The binder, an antibody Fv, covered a largely acidic face of a CBS domain containing protein from Halobacteria, where loops and strands rich in glutamate and aspartate lie beside an arginine-bearing helix. All structures and binding outcomes here came from computation, and none was measured.

Target sequence, possibly a single domain of the protein: MLIKEIMTEDFAAVERNETLDRAVRAMLRDDVNHVVVEEGETPSAIITRRKVLHACYQTDSPLSEIPVSGFDRGFEAMIEPNTTALLAVGRIQNSEVSCLPVVDEMEVLGILTKDDIIDNVSNITSDTLRRDDRRSEWTDA

Starting binder: VH: EVQLVESGGGLVQPGGSLRLSCAASGFTSHSRRSDWVRQAPGKGLEWVADVKMYRGKMIYNQRFKGRFTLSVDRSKNTLYLQMNSLRAEDTAVYYCARRRYPTERGRYWGQGTLVTVSS VL: DIQMTQSPSSLSASVGDRVTITCKASQDIKFRLAWYQQKPGKAPKLLIYSADELLTGVPSRFSGSGSGTDFTLTISSLQPEDFATYYCQQTTKGSWTFGQGTKVEIK

Numbering is sequential along each chain. Binder residues are marked VH or VL, and unmarked residues are the target's. At the start, basic VH side chains formed salt bridges with Glu9, Asp10, Glu15, Glu38 and Glu41, while acidic VL side chains met Arg22, Arg25 and Arg29 on the helix. Each step was made on the best design so far, called the parent sequence, and compared with it.

## Step 1: VH R100I

The first substitution was VH R100I, in CDR-H3, and the predicted outcome for binding was essentially no change. The arginine had rested against Phe11 and formed a salt bridge with Glu38, whereas isoleucine lay against Glu41. The binder shifted, and VH Tyr101 lost its contacts, but VH Arg105 took over Glu38 and VH Arg99 reached Asp10, which may have compensated. The substitution was not kept.

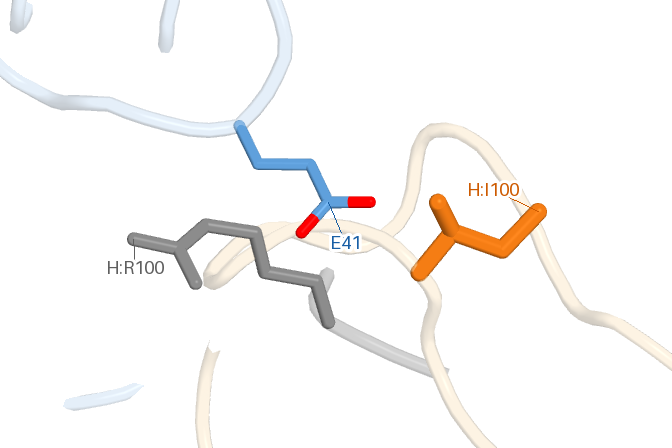
VH R100I beside Glu41, with the old binder overlaid on the new pose, the old side chain gray, the new one orange and target residues blue. Here and below, any dashes link polar atoms that lie close in one sampled model; some don't hold up in repeat predictions, and the text doesn't count them.

## Step 2: VH H30N

The VH H30N variant, altered in CDR-H1, was predicted to bind about as well as the parent sequence. The histidine had hydrogen-bonded to Glu107 through its backbone, while asparagine only grazed Glu107 and Leu109. That bond apparently contributed little, and the parent sequence stood.

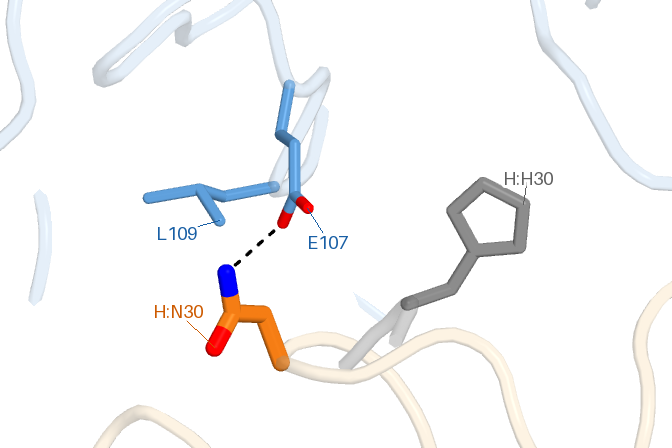
VH H30N near Glu107 and Leu109, with the old binder overlaid on the new pose.

## Step 3: VH Y101D

In the model, VH Y101D left the binder worse at binding the target. This CDR-H3 tyrosine had lain against Ala13 and hydrogen-bonded to Glu38. Aspartate made no lasting contact, the binder moved, and VH Arg32 lost its salt bridge to Glu41. A short, negative side chain probably suited this acidic patch poorly, so tyrosine stayed.

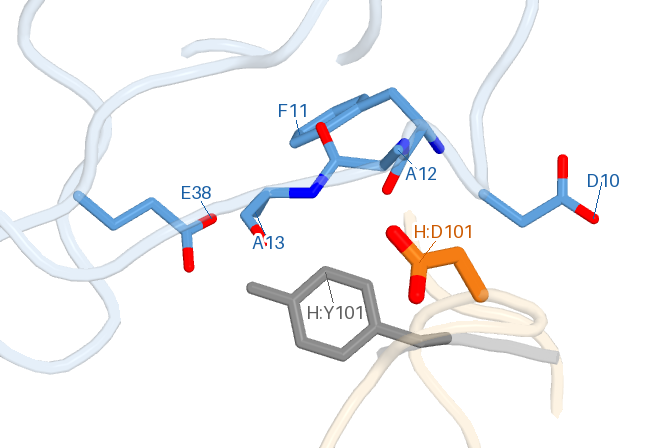
VH Y101D with target residues Asp10, Phe11, Ala12, Ala13 and Glu38.

## Step 4: VH G106L

Relative to the parent sequence, VH G106L weakened the predicted interaction. Neither residue held a contact with the target, so the contacts did not explain the decline. CDR-H3 may have needed glycine's small size or backbone freedom here, and glycine was retained.

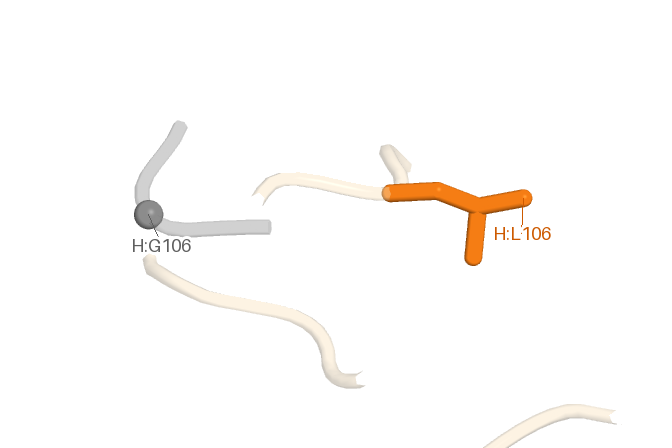
VH G106L, with the old binder overlaid on the new pose and no target residue close enough to draw.

## Step 5: VH M58A and P102V

With VH M58A and P102V in place, the binder was predicted to outbind the parent sequence. Position 58, in CDR-H2, had no stable target contact as either residue. In CDR-H3, proline had simply rested on Asp10, but valine formed backbone-to-backbone hydrogen bonds with Asp10 and Phe11 and nestled against Phe11, Ala12 and Asp30. Unlike proline, valine has a backbone NH to donate and favors an extended conformation, which plausibly allowed this pairing.

Elsewhere, the VH Tyr54 backbone bonded to Glu9, VH Arg99 paired with Asp10, and VH Arg100 reached the Glu41 backbone, while VH Arg55 let go of Glu9. Neither substitution was tested alone, so the credit could not be divided. Both entered the parent sequence.

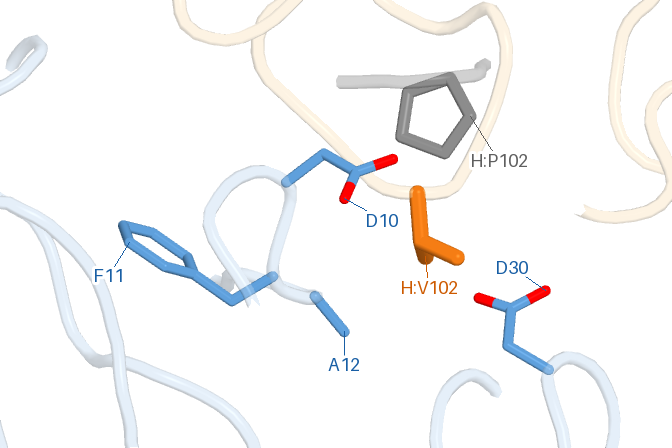
VH P102V with target residues Asp10, Phe11, Ala12 and Asp30.

## Step 6: VH R100N

In terms of predicted binding, VH R100N was a large setback. In this parent sequence, the arginine formed a salt bridge with Glu38, lay against Glu41 and hydrogen-bonded to its backbone. Asparagine only brushed Glu41, the binder shifted, and VH Tyr54 lost Met7 and Glu9. Position 100 had tolerated isoleucine earlier, so either it mattered more after step 5 or a short polar residue was an especially poor replacement. Arginine stayed.

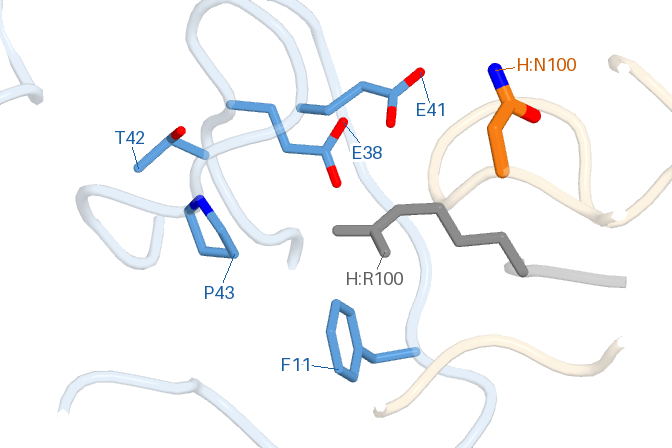
VH R100N with target residues Phe11, Glu38, Glu41, Thr42 and Pro43.

## Step 7: VH S29K and T103Y

Substituting VH S29K and T103Y together brought a steep decline in predicted binding. The CDR-H1 serine had hydrogen-bonded to Glu41, whereas lysine found no steady partner. In CDR-H3, tyrosine settled against Asp30, which threonine had only skimmed. The binder moved, breaking the bond from VH Thr28 to Glu41 and the salt bridge from VH Arg99 to Asp10. Either larger side chain could have displaced it, and neither was kept.

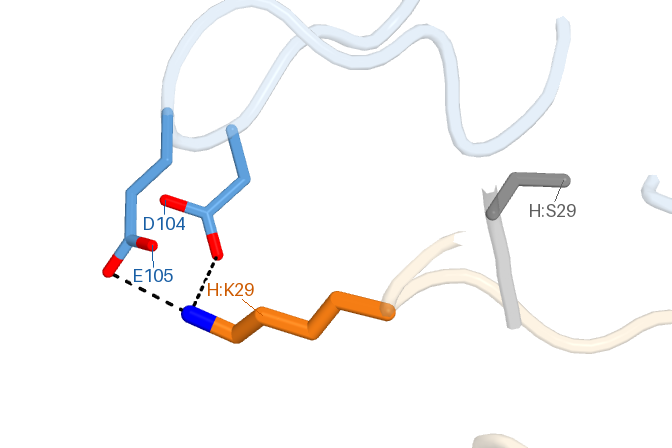
VH S29K near Asp104 and Glu105, with the old binder overlaid on the new pose.

## Step 8: VH R99N and VL R32L

The variant carrying VH R99N and VL R32L was predicted to bind far worse than the parent sequence. Asparagine gave up the CDR-H3 salt bridge to Asp10. In CDR-L1, leucine touched Asp30 but could not replace the arginine's hydrogen bond to its backbone. VH Val102 also lost its backbone pairing with Asp10 and Phe11, suggesting that one or both arginines helped seat that loop. Both were retained.

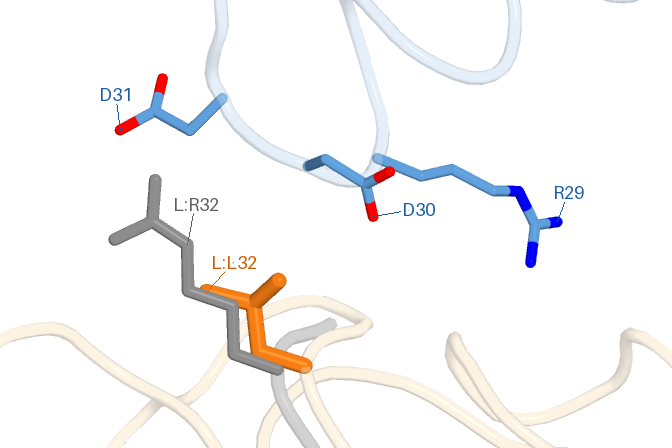
VL R32L with target residues Arg29, Asp30 and Asp31.

## Step 9: VH Y101K and VL R32Y

As modelled, VH Y101K with VL R32Y left the binder less able to bind. Lysine lost the tyrosine's contacts with Ala13 and Glu38 and made no stable ones of its own. The new VL tyrosine sat loosely by Arg29 and Asp30, without the bond to the Asp30 backbone. Positive charge at VH position 101 did not appear to replace the ring, although the VL substitution may have shared the blame. The pair was dropped.

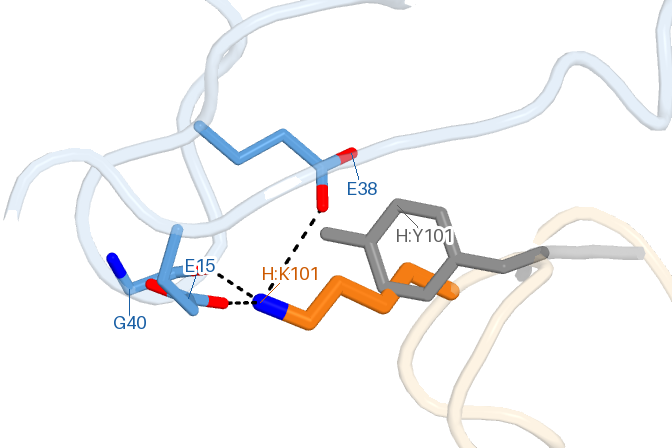
VH Y101K near Glu15, Glu38 and Gly40, with the old binder overlaid on the new pose.

## Step 10: VH R100K

Compared with the parent sequence, VH R100K made the computed interaction weaker. Lysine preserved the charge, yet lost the Glu38 salt bridge and the bond to the Glu41 backbone, remaining only marginally in touch with Glu41. Arginine's longer reach and broad guanidinium group probably let it engage both glutamates at once. It was kept.

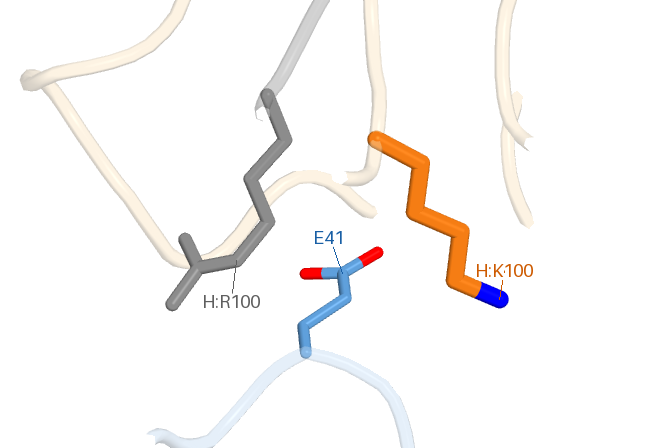
VH R100K beside Glu41, with the old binder overlaid on the new pose.

## Step 11: VH Y101R and R105Y

With VH Y101R and R105Y in place, the binder was expected to underperform the parent sequence. The new arginine left Ala13 and Glu38, lay along Asp10, Phe11 and Ala12, bonded to the backbone there, and formed salt bridges with Asp10 and Asp30. Tyrosine at CDR-H3 position 105 lost the old arginine's faint contact with Ala13 and Glu18. The binder shifted, VH Arg33 lost Asp10, and VH Tyr54 left Lys4. The new contacts seemed to come at the expense of established ones, and the pair was discarded.

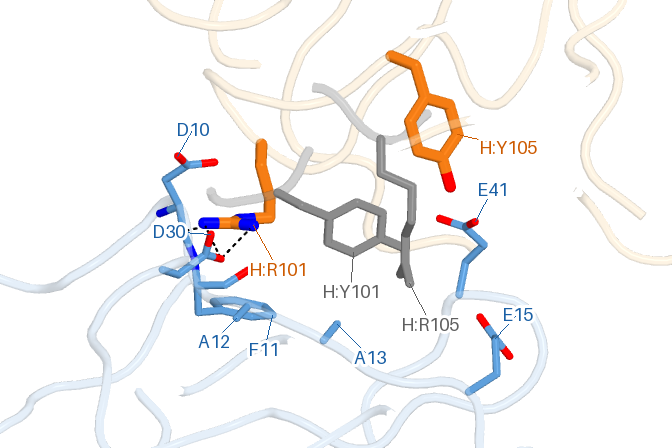
VH Y101R and R105Y with target residues Asp10, Phe11, Ala12, Ala13, Glu15, Asp30 and Glu41.

## Step 12: VH Y54F and R105L

For predicted binding, VH Y54F with R105L was a step backward. In CDR-H2, phenylalanine kept the tyrosine's contacts with Lys4, Pro81 and Leu109, but lost Met7 and the bond from its own backbone to Glu9. Leucine at position 105 made no steady contact, and VH Val102 lost its backbone bond to Asp10. The missing hydroxyl, the missing charge or both could have been responsible. Neither substitution was kept.

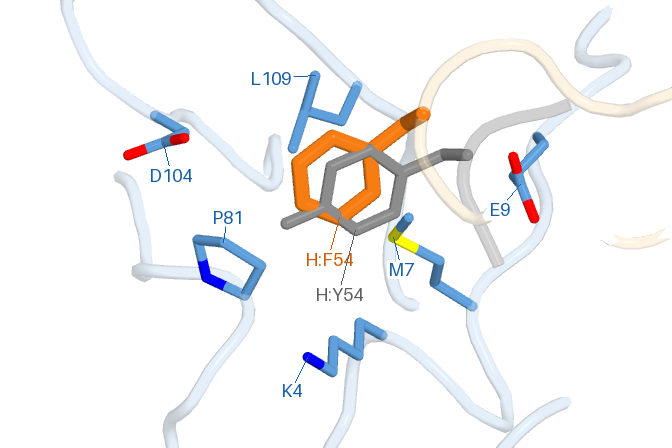
VH Y54F with target residues Lys4, Met7, Glu9, Pro81, Asp104 and Leu109.

## Step 13: VH R100Y and Y101A

The next change, VH R100Y with Y101A, produced a decline in predicted binding. Tyrosine at position 100 still lay against Glu41 but lost the arginine's polar bonds, while alanine only skirted Glu38, Gly40 and Glu41. The binder shifted, gaining CDR-H1 hydrogen bonds to Glu107 and losing CDR-H2 contacts with Glu5, Met7 and Glu9. Those gains apparently could not offset the losses, including the grip on Glu38, and the parent sequence stood.

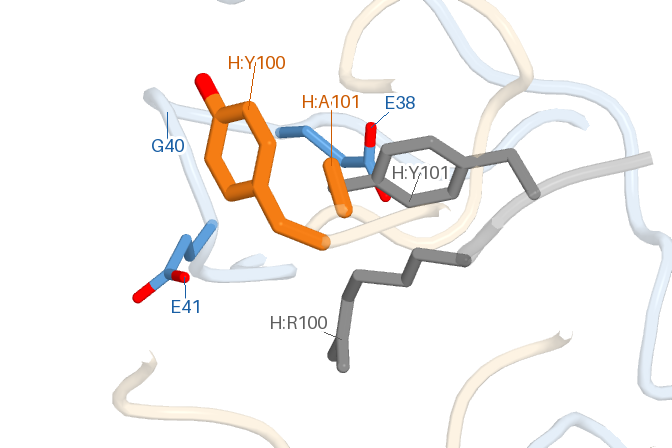
VH R100Y and Y101A near Glu38, Gly40 and Glu41, with the old binder overlaid on the new pose.

## Step 14: VH R98Y and R105N

The VH R98Y and R105N variant was judged much worse in predicted binding. At the base of CDR-H3, tyrosine exchanged a salt bridge with Glu41 for a glancing contact, and asparagine at position 105 held nothing. The binder moved, and VH Arg33 lost Asp10. Removing positive charge from a loop facing so many carboxylates was a likely cause, though the substitutions were not separated. Both arginines stayed.

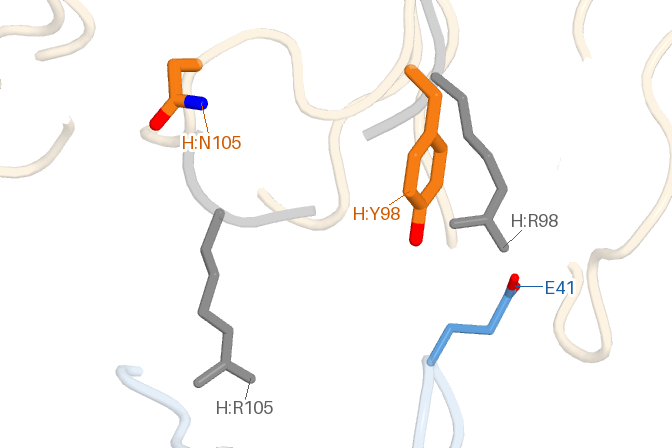
VH R98Y and R105N with target residue Glu41, the old binder overlaid on the new pose.

## Step 15: VH R105E and VL D52E

In the model, VH R105E with VL D52E left the binder far worse at binding. The CDR-L2 aspartate had formed salt bridges with Arg25 and Arg29, but the variant could not be placed reliably on the target, so its contacts were unknown. Charge reversal near the acidic surface may have been repulsive, or the longer VL side chain may have fitted the arginines poorly. The pair was dropped.

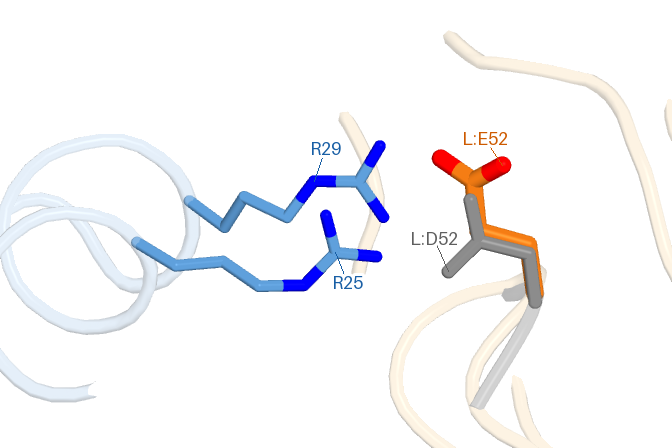
VL D52E near Arg25 and Arg29, with the variant overlaid on the earlier design's pose.

## Step 16: VH Y54Q

Relative to the parent sequence, VH Y54Q made the predicted interaction much weaker. Glutamine kept the backbone hydrogen bond to Glu9 and lay against Glu9 and Leu109, but lost Lys4, Met7 and Pro81. VL Arg32 also lost its bond to the Asp30 backbone. This largely nonpolar patch probably needed the broad face of a ring, and tyrosine was retained.

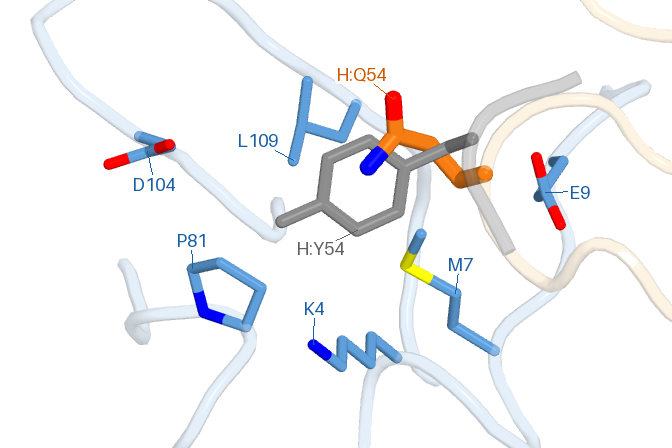
VH Y54Q with target residues Lys4, Met7, Glu9, Pro81, Asp104 and Leu109.

## Step 17: VL L55E

With VL L55E in place, the binder was predicted to bind better than the parent sequence. This CDR-L2 position had no stable target contact before or after. Elsewhere, VH Arg105 gained a salt bridge with Glu15, while VL Arg32 lost its bond to the Asp30 backbone and VL Glu53 stopped resting against Arg25. The effect was presumably indirect, and the contacts did not fully explain it. The substitution was kept.

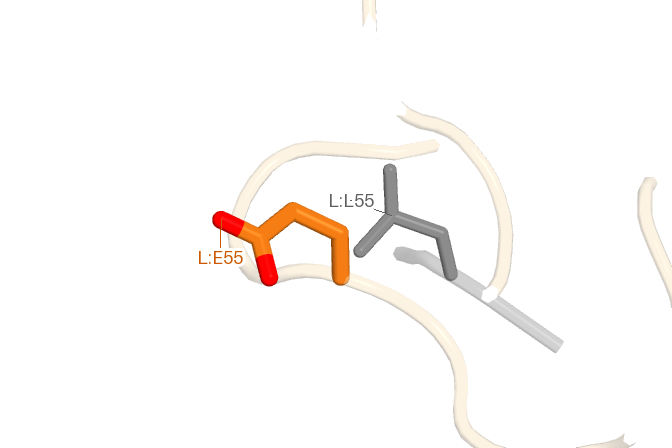
VL L55E, with no target residue close enough to draw.

## What the target wanted

The best design carried VH M58A, VH P102V and VL L55E. It was predicted to bind far better than the starting binder, with moderate confidence in the modelled interface.

Final binder: VH: EVQLVESGGGLVQPGGSLRLSCAASGFTSHSRRSDWVRQAPGKGLEWVADVKMYRGKAIYNQRFKGRFTLSVDRSKNTLYLQMNSLRAEDTAVYYCARRRYVTERGRYWGQGTLVTVSS VL: DIQMTQSPSSLSASVGDRVTITCKASQDIKFRLAWYQQKPGKAPKLLIYSADELETGVPSRFSGSGSGTDFTLTISSLQPEDFATYYCQQTTKGSWTFGQGTKVEIK

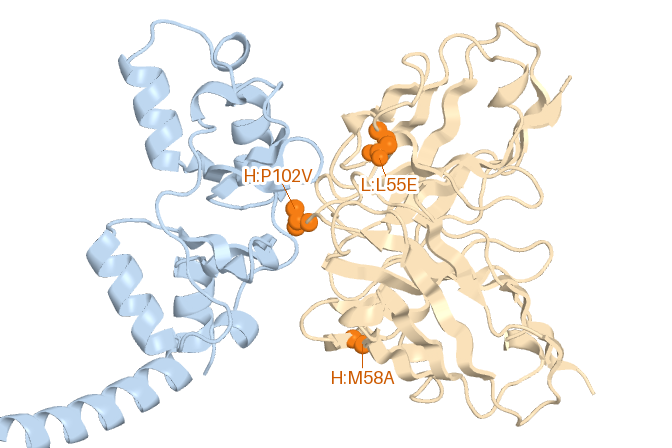
The whole final complex, with the target pale blue, the binder pale orange and side chains that differ from the start as orange spheres.

The predictions favored a basic CDR-H3 against the acidic face, with VH Arg98 on Glu41, VH Arg100 spanning Glu38 and Glu41, and VH Arg105 on Glu15, although positions 98 and 105 were never varied alone. They favored tyrosine at VH position 101, against Ala13 and Glu38, and at VH position 54, against Lys4, Met7 and Leu109. Valine at VH position 102, introduced alongside VH Ala58, supplied backbone pairing with Asp10 and Phe11.

Around this core, VH Arg33 held Asp10, and small hydroxyl side chains at VH positions 28 and 29 bonded to Glu41. VL Lys30 and VL Arg32 paired with Asp31, while VL Asp52 and VL Glu53 met the helix arginines. Glutamate was preferred to leucine at VL position 55 despite making no steady contact.

The predictions argued against acidic residues in the CDR-H3 tip, bulk at VH Gly106, loss of the ring at VH Tyr54, and lysine or asparagine in place of VH Arg100. Matching the target's charge was not enough, and variants whose new contacts displaced existing ones never improved predicted binding when the binder also shifted position.